# Reshaping a nanobody against uroporphyrin-III C-methyltransferase

The starting design is a nanobody that sits across helices, a strand and loops of bacterial uroporphyrin-III C-methyltransferase, using its three binding loops (CDRs) and part of its framework. All structures and outcomes here are computed predictions, untested by experiment.

Target: MNEIKIKRIYEQTVLSDGYRILVDRIWPRGLTKEKAKIYSWKKEIAPSTELRCWFGHNSERFPEFVEKYEEELRVNRESYLFKDECEELLLLDNITFVFAAKSLNENNAAVLKRWVFRNINNILL

Starting design: QLQLVESGGGLVQAGGSMRLSCAASRNYNSDWVGWHRQAPGKQRELVAKIILGTPDYADSVKGRFTISRDNTKNTVYLQMNSLKVEDTAVYYCAARDDDSGKAYWGQGTQVTVSS

The two are predicted to dock like this:
């Protein structure tokens, strides 16, 4: 069964990554699309600049960041188009949301993975 | 819509070779083409793919299987060498049509490797 994973963009690429999708608003320093093997860059569904700056990777703000980012996803039409795309891609291969943040579990990719999983009907074929 | 039709399966002795073909009903652009297989009593597994033009393989088939694509014939191939009884499965071709964003699957072709 294919799955959605999250991974720092600087980690080594492996077969099981499948479709690698960059989910940050800002392109990471030091990488090209080709070197990072990025299938697509979905900056239009990344946290707003205001939310990202407010969060500042502050662990104490992460619970509130989750609520605020999920609200941004809920009101953004592009989030649902992205979820539909993910559903189709998962029929073929895994998806890995890649991100630059240093925290492996308190980041926007973790929130987006949770949101997409909840909104997709066919992930457990 | 896009139709994928596999051919080339059948019975082969262990150590033998076989080439599977996956013919498409029309031209299409695809960032992902590949082969899955399903052995009796097992889950379907990815065997080989070409993603963004780069071939990649499951560990169980590396060095024995080669995926290739001929765009002039709208066909994806899986060359299988040094076949093992464990390679016995129904093999499925799959592709993403970049224009529609949809995934398409063939109906599968049986490969049986006898000892």
């Amino acid at each position: 069964m294919n799955e959605i994973k999250i991974k720092r963009i600087y980690e080594q690429t492996v077969l099981s990554d499948g479709y690698r999708i960059l989910v940050d608003r800002i392109w990471p320093r030091g990488l090209t699309k080709e070197k990072a093997k990025i299938y697509s860059w979905k900056k239009e569904i990344a946290p707003s600049t205001e939310l990202r700056c407010w969060f500042g990777h502050n662990s104490e703000r992460f619970p509130e960041f989750v609520e605020k980012y999920e609200e941004e996803l809920r009101v953004n039409r592009e989030s649902y188009l992205f979820k539909d795309e993910c559903e189709e891609l998962l029929l073929l291969d895994n998806i890995t949301f890649v991100f630059a943040a240093k925290s492996l579990n308190e980041n926007n990719a973790a929130v987006l993975k949770r949101w997409v999983f909840r909104n997709i009907n066919n992930i457990l074929l | 819509q896009l139709q994928l039709v596999e051919s080339g399966g059948g019975l082969v002795q262990a150590g033998g070779s076989m080439r599977l073909s996956c013919a498409a009903s029309r031209n299409y652009n695809s960032d992902w083409v590949g082969w899955h297989r399903q052995a009796p009593g097992k889950q379907r597994e990815l065997v080989a793919k070409i993603i963004l033009g780069t071939p990649d393989y499951a560990d169980s088939v590396k060095g024995r299987f080669t995926i290739s694509r001929d765009n002039t014939k709208n066909t994806v191939y899986l060359q299988m060498n040094s076949l093992k009884v464990e390679d016995t499965a129904v093999y499925y071709c799959a592709a993403r049509d970049d224009d529609s964003g949809k995934a398409y699957w063939g109906q599968g072709t049986q490969v049986t490797v006898s000892s």

Numbering is sequential along each chain, not by an antibody scheme. Binder Trp32 lies against target Tyr19, Leu92 and Asp93, while binder Lys49 reaches target Leu15 and Asp93. The nanobody's Asp31, Leu52 and Arg96 meet target Tyr39, and its Arg96, Ala103 and Trp105 cover the target helix from Glu85 to Leu92. Each mutant is compared with the parent sequence, the best design so far.

## 1. What does K49R do in CDR2?

Prediction: The mutant comes out ahead and becomes the parent sequence. Arginine keeps lysine's hydrogen bond to the target's Leu15 backbone and its salt bridge with Asp93. Its broader tip adds packing against target Gly18 and Asp93, which may explain the gain, although binder Ile51 loosens from target Tyr19.

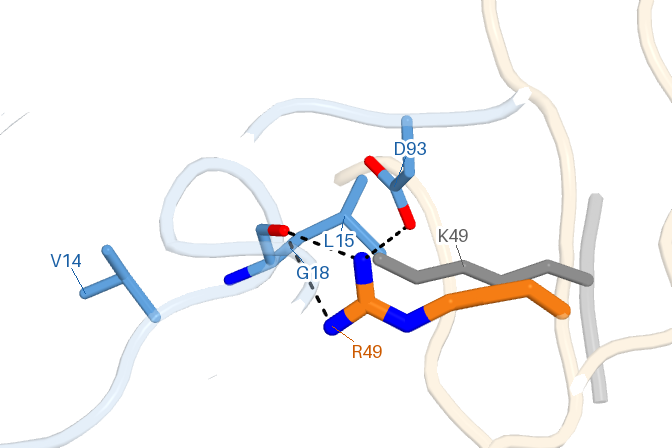
K49R, with the old side chain gray, the new one orange and target Val14, Leu15, Gly18 and Asp93 blue. Here and below, any dashes link polar atoms that lie close in one sampled model; only those that persist from model to model count as bonds in the text.

## 2. How does T54E, an added charge in CDR2, fare?

Prediction: Little changes, so Thr54 stays. Threonine only grazes target Lys37, and glutamate, despite its complementary charge, finds no lasting partner.

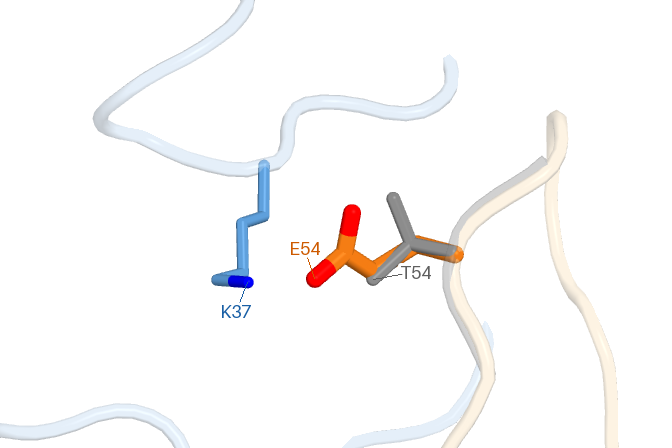
T54E beside target Lys37.

## 3. What follows from R96Y in CDR3?

Prediction: This substitution is predicted to diminish binding and is dropped. Tyrosine lies against target Glu88, Leu89 and Leu92, but arginine's hydrogen bond to target Tyr39 disappears, as does the one from binder Asp31. Other contacts shift too, suggesting that the rigid ring unsettles the fit.

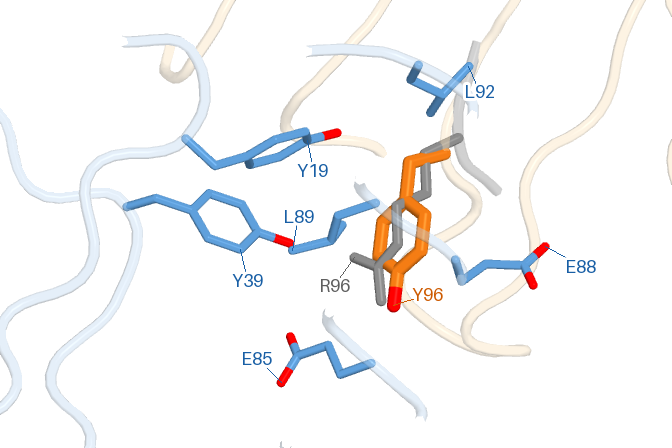
R96Y with target Tyr39, Glu88, Leu89 and Leu92.

## 4. What is the effect of K102R in CDR3?

Prediction: The result is level, and the parent sequence stands. Either positive side chain merely brushes target Glu88, without forming a salt bridge.

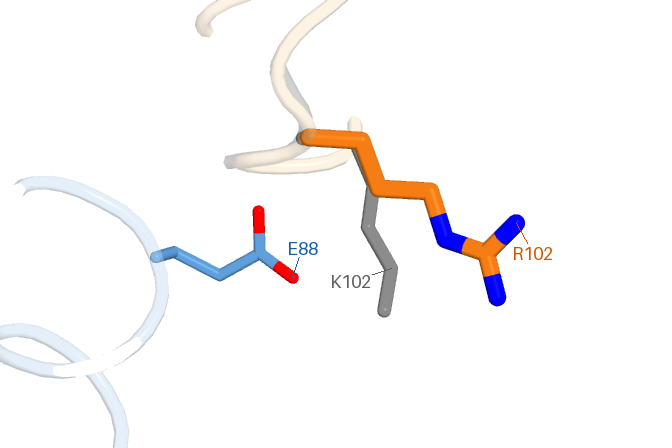
K102R near target Glu88.

## 5. What happens with W32Y in CDR1?

Prediction: It brings a predicted gain and is carried forward. Tyrosine preserves tryptophan's contacts with target Tyr19, Leu92 and Asp93, including the Asp93 hydrogen bond, and adds a bond to the Leu92 backbone. A smaller ring tipped with a hydroxyl seems to suit this partly polar spot. Elsewhere, binder Asp56 forms a salt bridge with target Lys37, and binder Trp105 bonds to the target's Leu91 backbone.

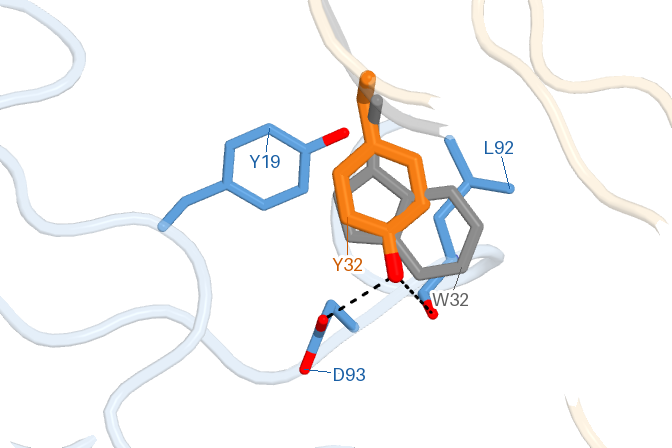
W32Y among target Tyr19, Leu92 and Asp93.

## 6. How does I51L in CDR2 compare?

Prediction: It makes no clear difference and is not kept. Leucine rests more fully against target Tyr19 and Tyr39 than isoleucine does, but binder Asp56 loses its salt bridge with target Lys37, perhaps cancelling any benefit.

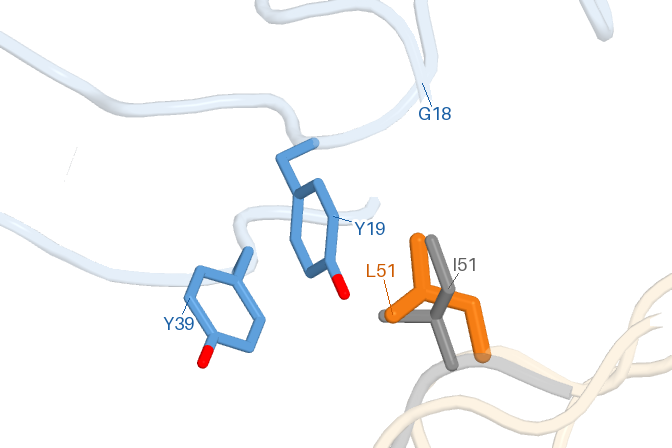
I51L with target Gly18, Tyr19 and Tyr39.

## 7. What does A58Y do in CDR2?

Prediction: The mutant comes out behind, so Ala58 remains. Tyrosine leans on target Leu15, which alanine scarcely reaches. The contacts do not explain the loss.

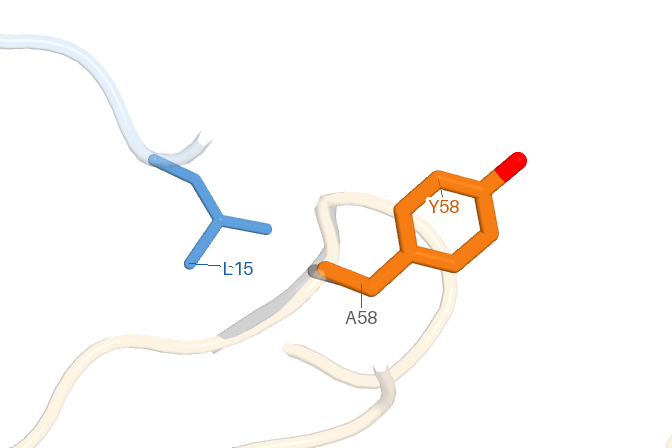
A58Y beside target Leu15.

## 8. What about A58W at the same position?

Prediction: The predicted loss is large, and alanine again stays. Tryptophan also reaches target Leu15. Since the bigger ring fares worse, bulk may be the problem, though the contacts show no cause.

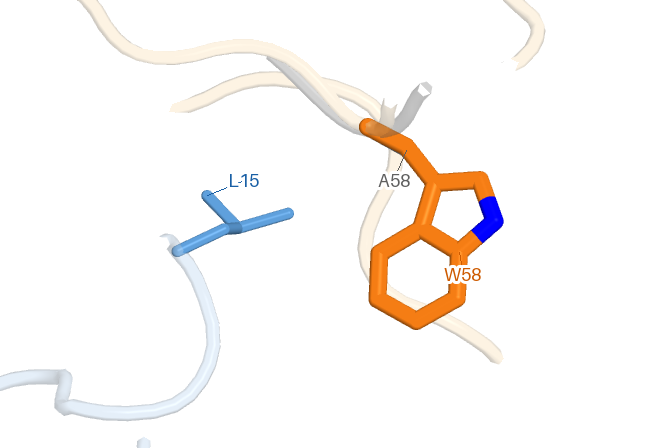
A58W beside target Leu15.

## 9. How does Y32M/I51H/A103V, spanning all three CDRs, fare?

Prediction: It falls far behind and is discarded. The mutant cannot be placed reliably on the target, so its contacts are unknown. In the parent sequence, Tyr32 hydrogen-bonds to target Leu92 and Asp93, Ile51 makes only glancing contact, and Ala103 nestles against the target helix. No single substitution can be blamed.

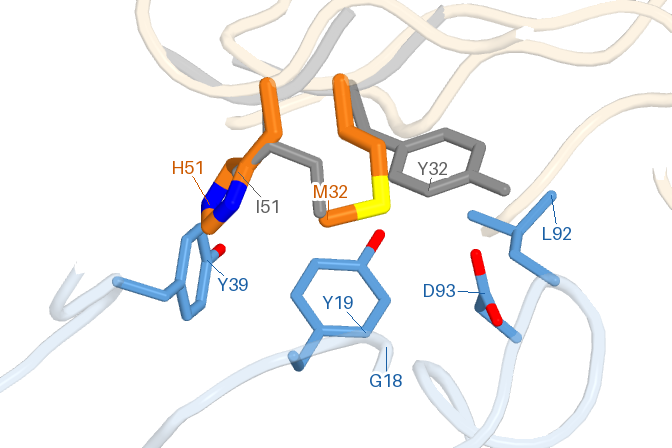
Y32M and I51H laid onto the parent's pose, near target Tyr19, Tyr39, Leu92 and Asp93.

## 10. What comes of D31N/I51Y/K102R, also spanning the CDRs?

Prediction: The combination is predicted to boost binding, and all three substitutions enter the parent sequence. Where isoleucine skimmed the surface, Tyr51 fits against target Tyr19, Lys37 and Tyr39 and hydrogen-bonds to the backbone of Arg20, Lys37 and Tyr39. Asn31 gives up aspartate's bond to target Tyr39, and Arg102 remains peripheral.

Nearby, binder Arg49 moves its backbone bond from target Leu15 to Gly18, while target Lys37 gains contact with binder Leu52 and loses its salt bridge to binder Asp56. Tyr51 is a plausible contributor, but no mutant isolates it.

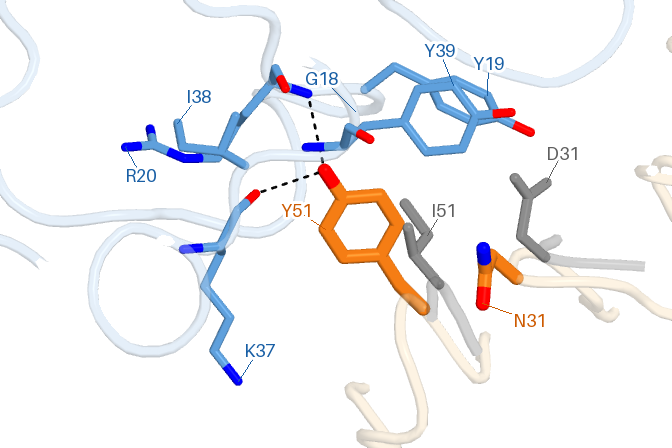
I51Y and D31N with target Tyr19, Arg20, Lys37 and Tyr39.

## 11. What does R96L do in CDR3?

Prediction: Modelled binding holds steady, and Arg96 is retained. Leucine gives up the hydrogen bond to target Tyr39 and the salt bridge with Glu85, yet still covers Leu89 and Leu92. Nonpolar contact without an aromatic ring may therefore be enough here.

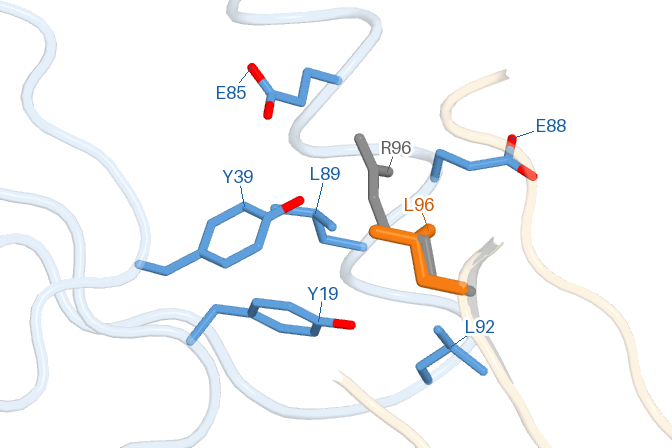
R96L with target Tyr39, Glu85, Leu89 and Leu92.

## 12. How does Y32M in CDR1 behave alone?

Prediction: It is a predicted loss, so Tyr32 stays. Methionine touches target Gly18, Tyr19 and Asp93, but lacks tyrosine's Leu92 contact and Asp93 hydrogen bond. Binder Arg49 also loses its salt bridge with that aspartate. New contacts from binder Asn31 and Asp98 to target Tyr39 apparently do not compensate.

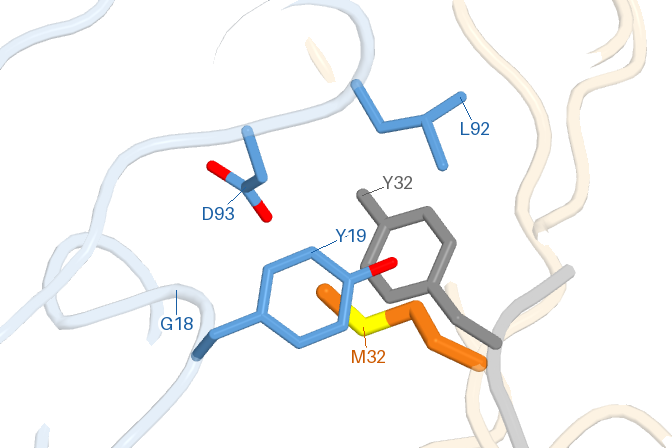
Y32M among target Gly18, Tyr19, Leu92 and Asp93.

## 13. What happens with A103Y in CDR3?

Prediction: This mutant comes out far behind and is set aside. Alanine sits against target Leu91 and Leu92, with its backbone bonded to Glu88. With tyrosine, no dependable arrangement of the complex emerges, possibly because the ring has no room so close to the helix.

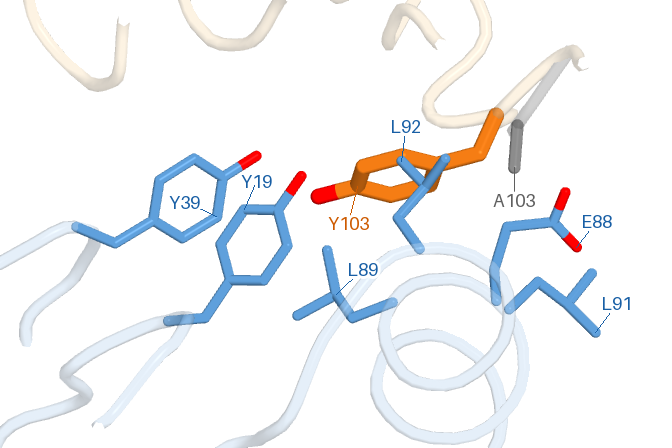
A103Y laid onto the parent's pose, near target Glu88, Leu91 and Leu92.

## 14. What is the effect of Y32F/Y51L/P55T in CDR1 and CDR2?

Prediction: The set is predicted to diminish binding sharply and is rejected. Phe32, lacking the hydroxyl, keeps target Tyr19 and Leu92 but loses Asp93. Leu51 still meets target Tyr19 and Tyr39 but forfeits tyrosine's backbone bonds and Lys37 contact. Neither proline nor threonine at binder position 55 engages the target. The missing hydroxyls are a likely cause, though the substitutions cannot be separated.

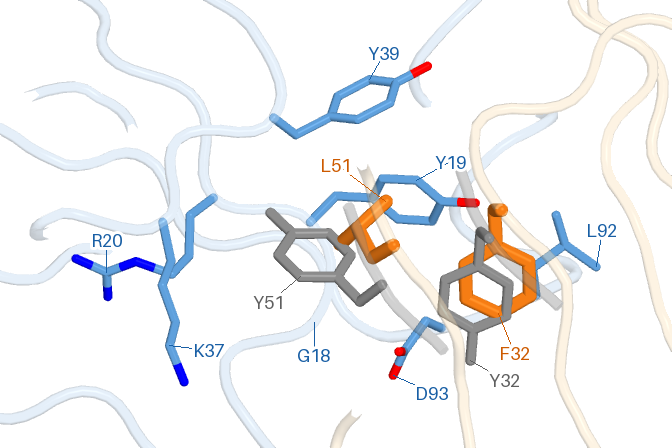
Y51L and Y32F with target Tyr19, Arg20, Lys37, Tyr39, Leu92 and Asp93.

## 15. How does N31P/Y51L/R96Y, across the three CDRs, compare?

Prediction: A large predicted loss leaves the parent sequence unchanged. Pro31 meets target Tyr39 more closely than asparagine does, but Leu51 retains only its Tyr39 packing, and Tyr96 lacks arginine's polar links to target Tyr39 and Glu85. The combined loss of polar contacts may be responsible.

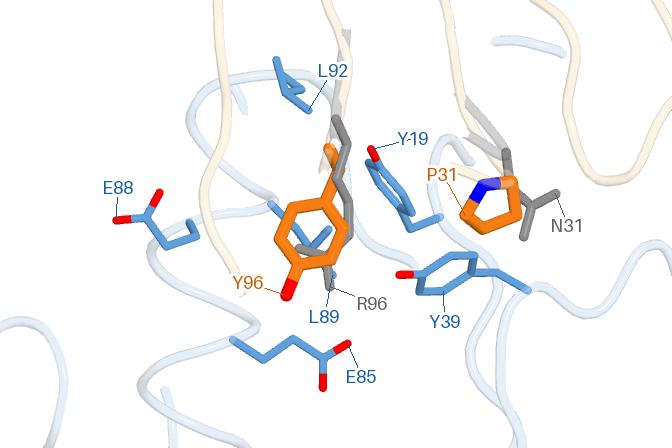
R96Y and N31P with target Tyr39, Glu85, Leu89 and Leu92.

## 16. What does Y57W do in CDR2?

Prediction: The two designs are about even, and Tyr57 stays. Either ring makes only faint contact with target Leu15.

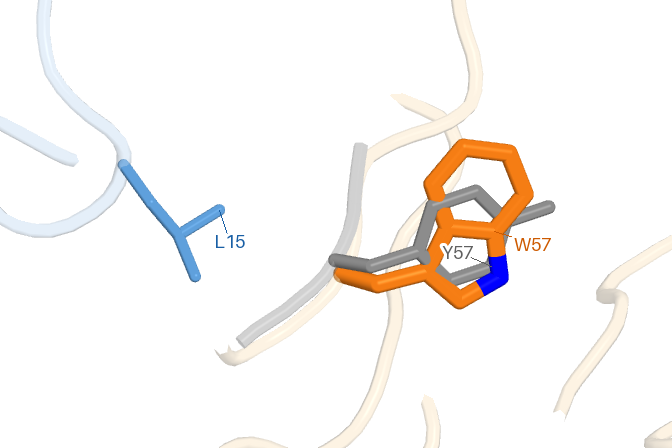
Y57W near target Leu15.

## Which design leads overall?

The design carrying D31N/W32Y/K49R/I51Y/K102R comes out far ahead of the start in the prediction, with a confidently modelled interface.

Final design: QLQLVESGGGLVQAGGSMRLSCAASRNYNSNYVGWHRQAPGKQRELVARIYLGTPDYADSVKGRFTISRDNTKNTVYLQMNSLKVEDTAVYYCAARDDDSGRAYWGQGTQVTVSS

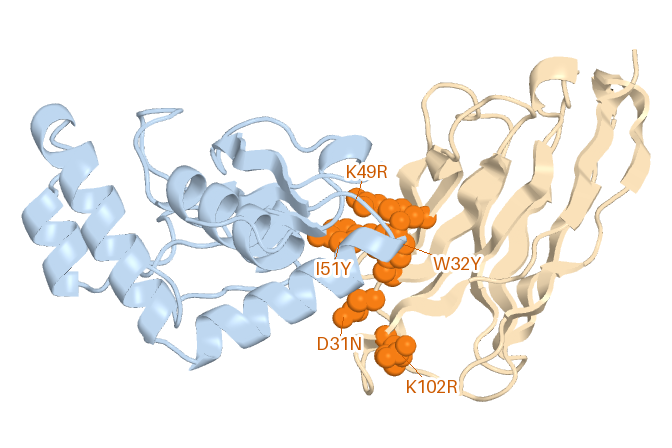
The final complex, with the target pale blue, the binder pale orange and side chains that differ from the start as orange spheres.

## What does this target want from a binder?

The predictions favor side chains that combine packing with hydrogen bonding. At binder position 32, tyrosine covers target Tyr19 and Leu92 while bonding to Asp93. At 49, arginine pairs with the same aspartate and reaches the target's Gly18 backbone. At 51, tyrosine bonds to the target backbone at Arg20, Lys37 and Tyr39, although its support comes only from combined substitutions.

Along the target helix, the predictions favor a small alanine at binder position 103 and either arginine or leucine at 96, with framework Trp105 resting on target Leu92. They argue against large aromatic residues at binder positions 58, 96 and 103, against methionine at 32, and against combinations that remove Tyr51. The substitutions tried at the binder's peripheral positions 54, 57 and 102 leave predicted binding about the same.